Client: The target is a leucine-rich repeat protein from Prevotella, possibly just one domain of it.

Target sequence: MFSNKEFTSLREIGFFGASELAKGAFKNVVVSGVLIYPSSCKAVSDGCFFNATIDTIDIPASVTYLAGTCFHSSKTKNIIFRSKTPPKLYGYQEFGGKIRMGKIYIPDNSIELYRTKWGSWLPFAPLSEYQG

Starting minibinder: GPDFDNDADKKKASPANIKKSLKVFEKAYRELEGAPPSKKTANNLKLLSAYLNAVLKTFKLSKKSKKNFKKLKKKTEKLLKKVEQ

Predicted complex (target, then binder):
Amino acid sequence: MFSNKEFTSLREIGFFGASELAKGAFKNVVVSGVLIYPSSCKAVSDGCFFNATIDTIDIPASVTYLAGTCFHSSKTKNIIFRSKTPPKLYGYQEFGGKIRMGKIYIPDNSIELYRTKWGSWLPFAPLSEYQG
Amino acid sequence: GPDFDNDADKKKASPANIKKSLKVFEKAYRELEGAPPSKKTANNLKLLSAYLNAVLKTFKLSKKSKKNFKKLKKKTEKLLKKVEQ
């Protein structure tokens, strides 16, 4: 089992304080590790992780909405949403296509709200169970 | 919801923010260059390359800054090949 703890500068990468990233910013990306989405962003951009294969995607609490197809056909072991309030879905295939997810980790007290807003079919788990 | 399709949405970066961000990317590269060759090091080099690519996709950079980020991306990919041998 590998951890990114000892690569401190990799975790400090900022995107110039950007409020948003380009469409498809991580489209088709293949990474065995943790991708931390920038905390300056309020959205996961259109198609941001379209067809990406990433072990863990960490979405900070600052993200308040998901744009269309943002995780379409992605393959992940873990997606973490740190917001107590589910980001708004704009209604077109954010989790569409040939998607494969292990778990979606949510703040423990928010799981029922996420199930209500996003759908109970998604593989939610308490963030306290995340072993990253 | 917000419209992310416009060319106006491509961000202009301040020179100070570009210089600061490039230093962080360069430091990340040096830490990985100094790490033992391993699957973990290789995976983190792929992540660094993905971040560099995201910068190049997102920001309207000056010719000089774009050249600097592209150079670091090429160095990162060259190191990745070496680590994976």

Consultant: All structures and binding effects here are inferred by computation, and none is measured.

Client: The first round changes the binder's A to L at position 28 and N to Q at position 44. What do the original residues touch?

Consultant: A28, in helix 1, rests on the target's S9 and L10, and N44, in helix 2, on its F7 and L10. The pair leaves the modelled interaction about level, so the starting design remains the baseline. Both longer side chains touch target F7 and leave L10, and the binder shifts, seemingly trading one fit for a comparable one.

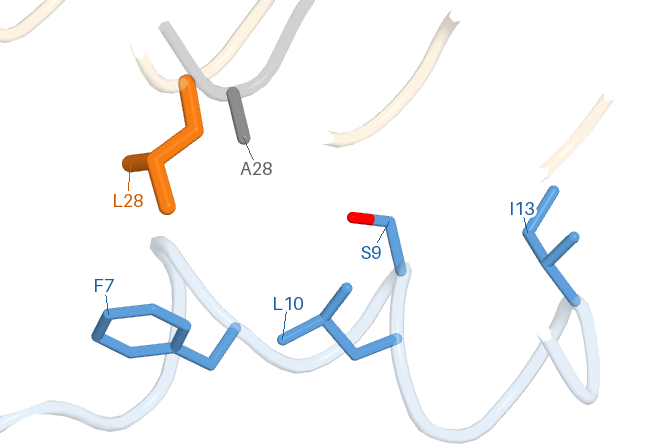
A to L at position 28 near target F7, S9, L10 and I13, with the old side chain gray, the new one orange and target residues blue. These views use one predicted model apiece and draw its polar contacts as dashes; the text goes by what most predictions agree on, which may be fewer bonds.

Client: What about N to S at position 17?

Consultant: N17, in helix 1, only grazes the target's F16. The ranking is essentially unchanged, and the baseline stays. Serine grazes the same ring, so swapping these small polar residues probably alters little.

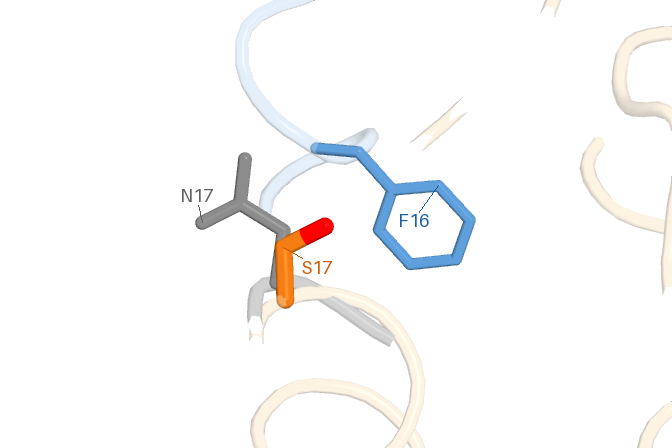
N to S at position 17, beside target F16.

Client: And K to P at position 12?

Consultant: K12 lies in the loop before helix 1, with no lasting target contact. The modelled interaction gets stronger, and P12 joins the baseline. Proline makes no lasting contact either, so contacts don't explain the gain. Its ring restricts the backbone and might steady the loop.

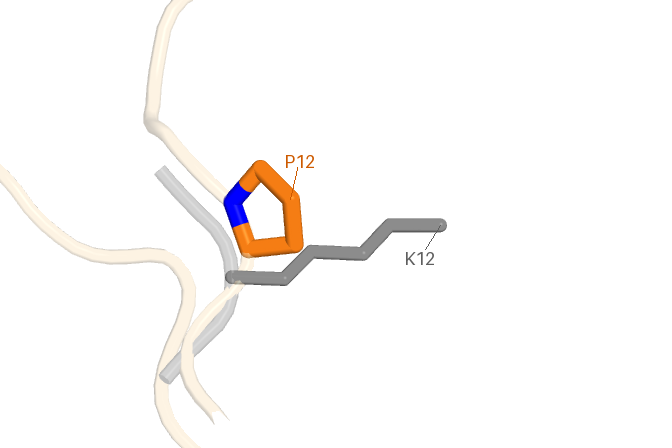
K to P at position 12, with no target residue near enough to draw.

Client: Suppose we change A to F at position 13 and E to W at position 31.

Consultant: Loop residue A13 touches target F16. E31, in helix 1, touches target E6 and hydrogen-bonds to S9, including its backbone. Together the changes are expected to hurt, and both are dropped. F13 merely brushes target G14, while W31 lies against M1, F2 and E6. Losing the bonds to S9 may outweigh that new packing, though either change could be responsible.

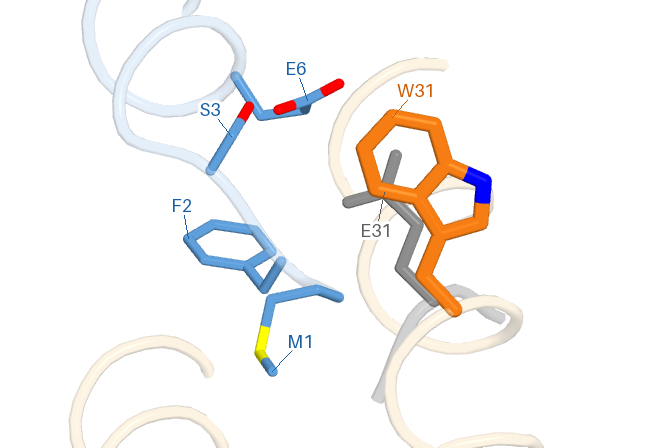
E to W at position 31 near target M1, F2, S3 and E6, with the old binder overlaid on the new pose.

Client: How does N to S at position 43 fare?

Consultant: N43, in helix 2, sits against the target's S32 and hydrogen-bonds to its backbone. The design ranks about the same, so N43 stays. Serine bonds to the backbone of neighbouring G33 instead, which suggests that either polar residue can serve this target loop.

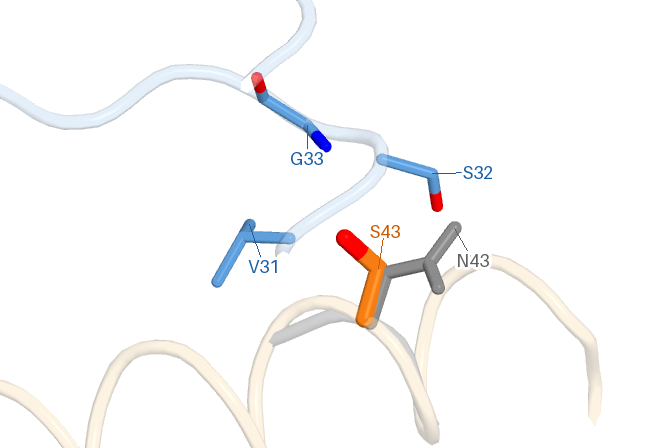
N to S at position 43, with target V31, S32 and G33.

Client: Next come E to R at position 31 and F to S at position 59.

Consultant: E31 holds those bonds to target S9, and F59, in the loop after helix 2, nestles against target F15, F16 and A18. The modelled interaction gets much weaker, and neither change is kept. R31 just skims target E6, S59 retains only F16, and the binder moves. Polar and hydrophobic anchoring appear to suffer together, so this round cannot divide the blame.

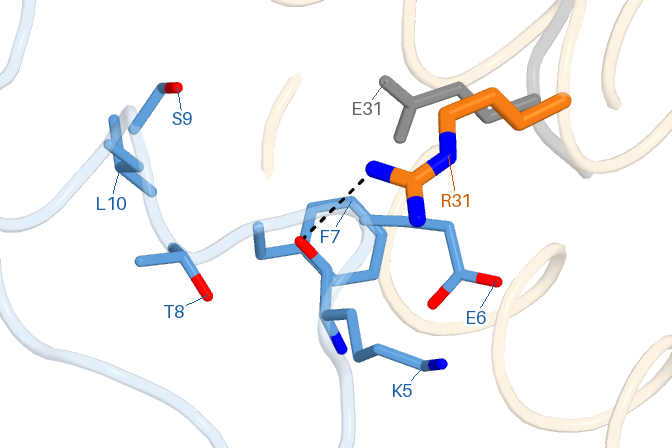
E to R at position 31, facing target K5, E6, F7, T8, S9 and L10.

Client: What happens with L to F at position 61?

Consultant: L61, in the same loop, is in faint contact with target F16. This design ranks lower and is set aside. Phenylalanine does settle against F16, but binder K11 loses target E20, binder A54 loses F15, and binder S21 loses its hydrogen bond to the G14 backbone. The larger ring may gain its contact by disturbing others.

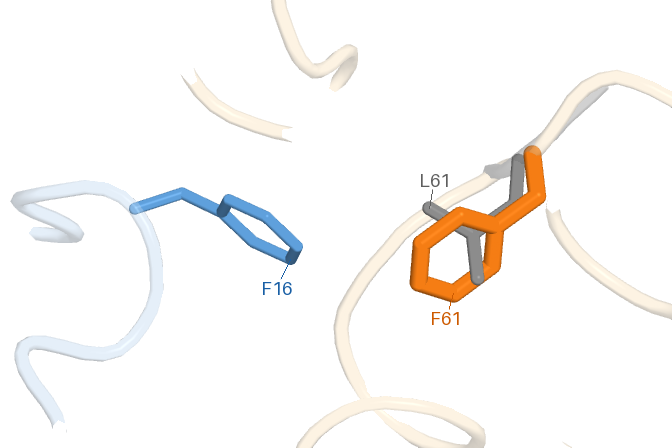
L to F at position 61, next to target F16.

Client: Take N to Y at position 17 with T to V at position 41.

Consultant: In the current baseline, N17 leans on target F16, while T41, in helix 2, scarcely reaches target F7. The combination is expected to hurt badly, so both are discarded. Y17 still meets F16, and V41 has no stable contact. Elsewhere, binder E31 loses its bond to the target's S9 backbone and binder F59 leaves F15. Since serine is tolerated at 17, tyrosine's bulk is a suspect, but valine may contribute too.

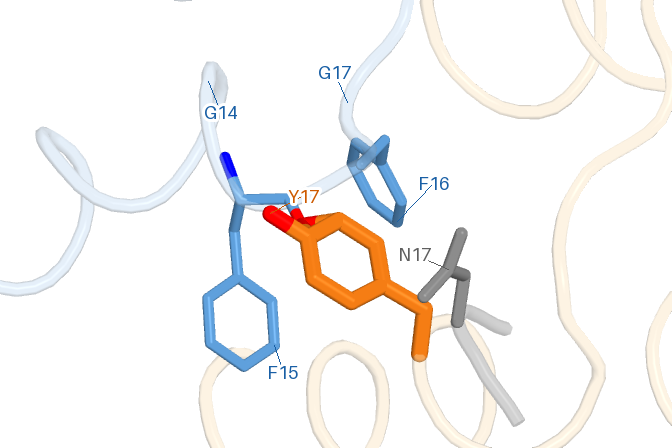
N to Y at position 17, alongside target G14, F15, F16 and G17.

Client: And L to R at position 32?

Consultant: L32, in helix 1, lies against the target's F7. The modelled interaction weakens, and leucine stays. Arginine still reaches F7, but the binder repositions and its K27 and A28 come away from target S9. A compact hydrophobic residue probably seats this helix better than a long, charged one.

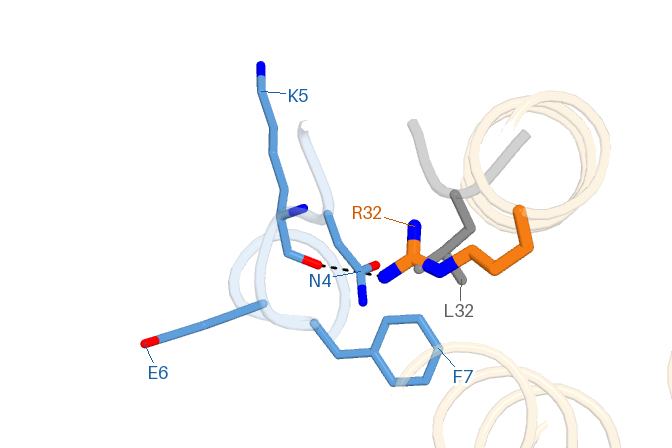
L to R at position 32, near target N4, K5, E6 and F7.

Client: What about L to I at position 61?

Consultant: Again the starting point is leucine's light touch on target F16. The design ranks far lower and is not kept. Isoleucine has no persistent contact, and binder S21 loses its bond to target G14. That hardly explains so large a drop, as the same bond disappears harmlessly with serine at 43. With phenylalanine also unfavourable, leucine's particular shape may support the binder's own packing.

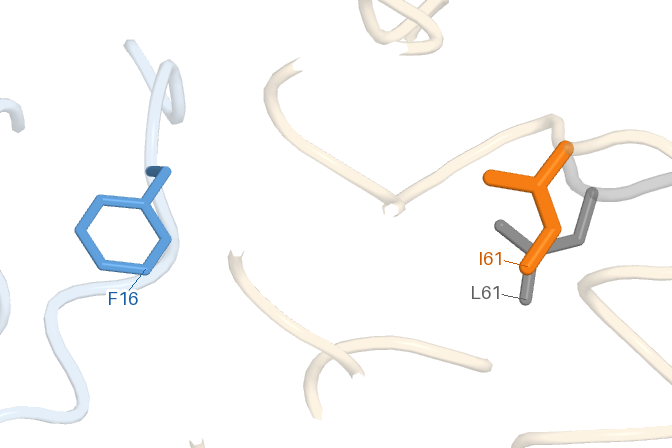
L to I at position 61, with target F16.

Client: Now I to T at position 18 and A to V at position 50.

Consultant: I18, in helix 1, touches target F16, and A50, in helix 2, fits against target F26 and V29. The pair is expected to hurt, so the baseline holds. Both replacements keep those partners, although binder A54 loses target F15. Threonine offers less hydrophobic surface and valine may crowd a close fit, but their effects cannot be separated.

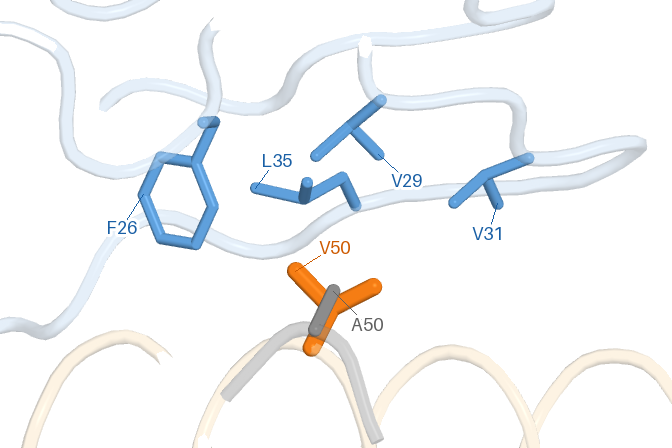
A to V at position 50, among target F26, V29, V31 and L35.

Client: How about K to I at position 46 and V to Y at position 55?

Consultant: Both are in helix 2, where K46 skirts target V30 and V31, and V55 contacts target F15 and F16. The design ranks higher, and both changes enter the baseline alongside P12. I46 sits against V31 and Y55 against F15, while binder L47 gains target V31 and V34. Isoleucine plausibly suits the valine patch better than a charged lysine, and tyrosine offers F15 an aromatic partner. Neither can be credited alone.

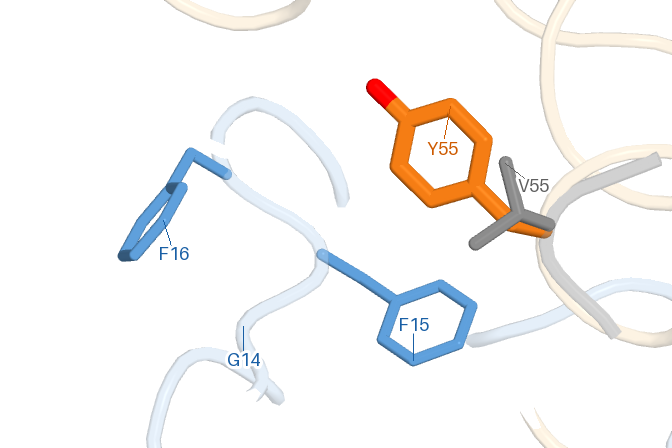
V to Y at position 55, by target G14, F15 and F16.

Client: What does A to Q at position 35 do?

Consultant: A35, in the loop between helices 1 and 2, touches target F7. The modelled interaction holds roughly steady, and alanine remains. Glutamine keeps the F7 contact, though binder E31 loses its bond to the target's S9 backbone. There seems to be room here for a longer neutral side chain, with no clear benefit.

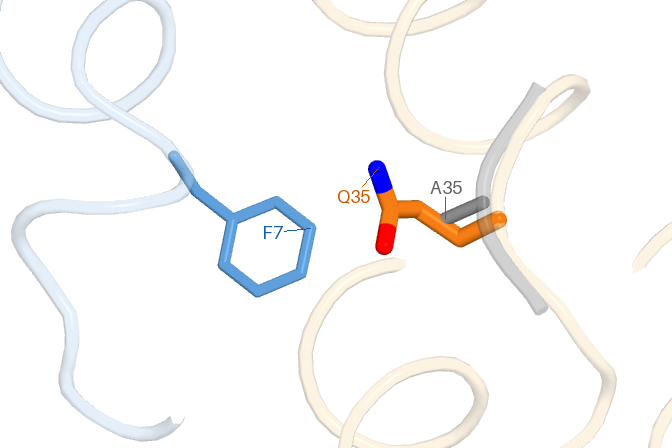
A to Q at position 35, beside target F7.

Client: And Y to V at position 51?

Consultant: Y51, in helix 2, lies among target L10, I13, F26, L35 and I36, and hydrogen-bonds to the I36 backbone. The change is expected to hurt greatly and is dropped. Valine touches L10, F15 and F26, but gives up I13, L35, I36 and the bond. It is probably too short to fill this hydrophobic pocket, and it has no hydroxyl for the backbone.

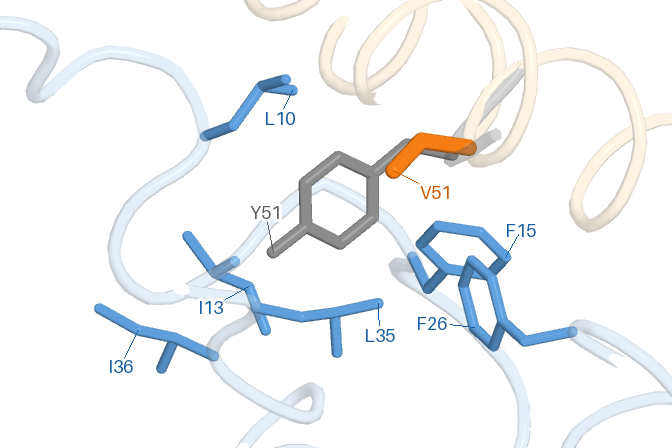
Y to V at position 51, surrounded by target L10, I13, F15, F26, L35 and I36.

Client: Consider A to E at position 35 with Y to T at position 51.

Consultant: A35 rests on target F7, and Y51 occupies the pocket just described. This version ranks lower, and neither change carries forward. E35 leaves F7, while T51 touches target L10, I13 and F15 but loses F26, L35 and I36. Threonine has a hydroxyl yet makes no bond to I36, presumably for lack of reach. That fits the valine result, although glutamate's share is unknown.

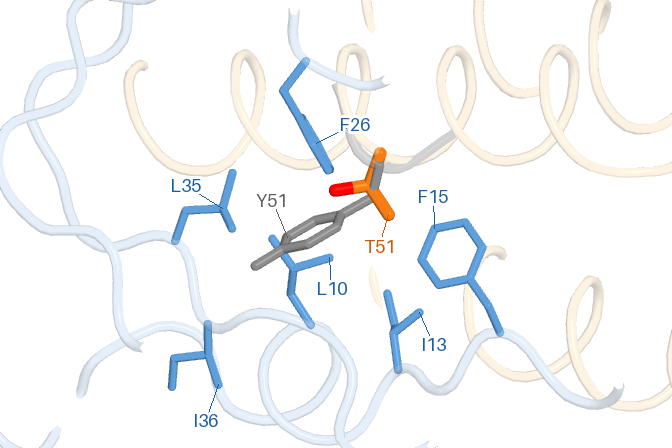
Y to T at position 51, with target L10, I13, F15, F26, L35 and I36.

Client: What about F to S at position 59 by itself?

Consultant: F59 now contacts target F15 and A18. The modelled interaction becomes far weaker, so phenylalanine stays. Serine holds no regular contact, and binder K11 comes off target A18 and E20. The ring likely anchors this end of the interface, and its removal could account for much of the earlier loss when paired with arginine at 31.

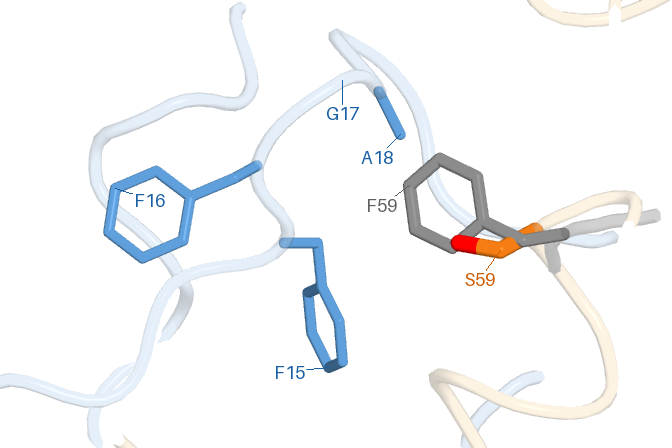
F to S at position 59, opposite target F15, F16, G17 and A18.

Client: And K to I at position 40?

Consultant: K40, in helix 2, is only loosely in touch with target N4, E6 and F7. The ranking hardly moves, and the baseline is retained. Isoleucine meets F2 and S3 near the target's N-terminus, which may be too flexible to reward extra packing.

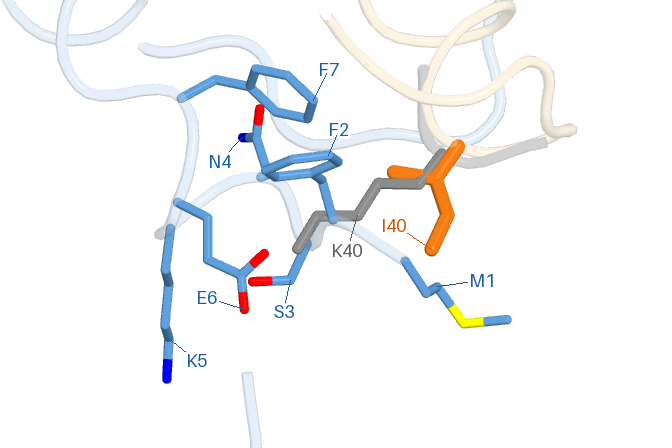
K to I at position 40, near the target stretch from M1 to F7.

Client: Then N to I at position 44 with A to F at position 54?

Consultant: In helix 2, N44 touches target L10, and A54 tucks against target F15, A25 and F26. The design ranks much lower, and both changes are dropped. No reliable bound arrangement emerges, so new contacts cannot be described. A large ring may not fit where alanine sits, but isoleucine could also be involved.

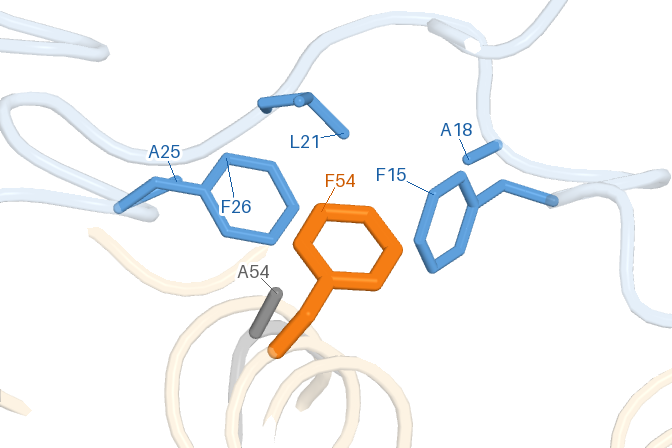
A to F at position 54, with target F15, A18, L21, A25 and F26.

Client: Which design comes out best overall?

Consultant: The one carrying K to P at position 12, K to I at position 46 and V to Y at position 55. It ranks far higher than the start, and its interface is predicted with confidence.

Final sequence: GPDFDNDADKKPASPANIKKSLKVFEKAYRELEGAPPSKKTANNLILLSAYLNAYLKTFKLSKKSKKNFKKLKKKTEKLLKKVEQ

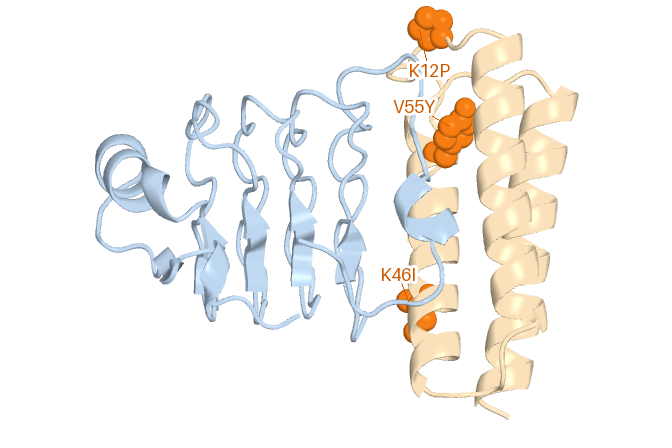
The whole final complex, with the target pale blue, the binder pale orange and side chains that differ from the start as orange spheres.

Client: So what does this target want from a binder?

Consultant: The predictions favor hydrophobic coverage with well-placed hydrogen bonds. The clearest anchors are binder Y51, which fills the pocket around target L10, I13, F26 and L35 and bonds to the I36 backbone, and binder F59, against target F15 and A18. Both appear to need large aromatic side chains. I46 by target V31 and Y55 by target F15 are favored as a pair, as is proline in the loop at 12.

Around these, the predictions support leucine at 32 against target F7, and leucine at 61. With less certainty, since the evidence comes from paired changes, they favor E31 for bonding to target S9 and small residues at 50 and 54 near target F26. Positions 17, 35, 40 and 43 each tolerate a substitution without gain.

Avoid shrinking the aromatic anchors, putting arginine at 32, or assuming that similar residues are interchangeable at 61. Added bulk is expected to help only where it fits without displacing the surrounding contacts.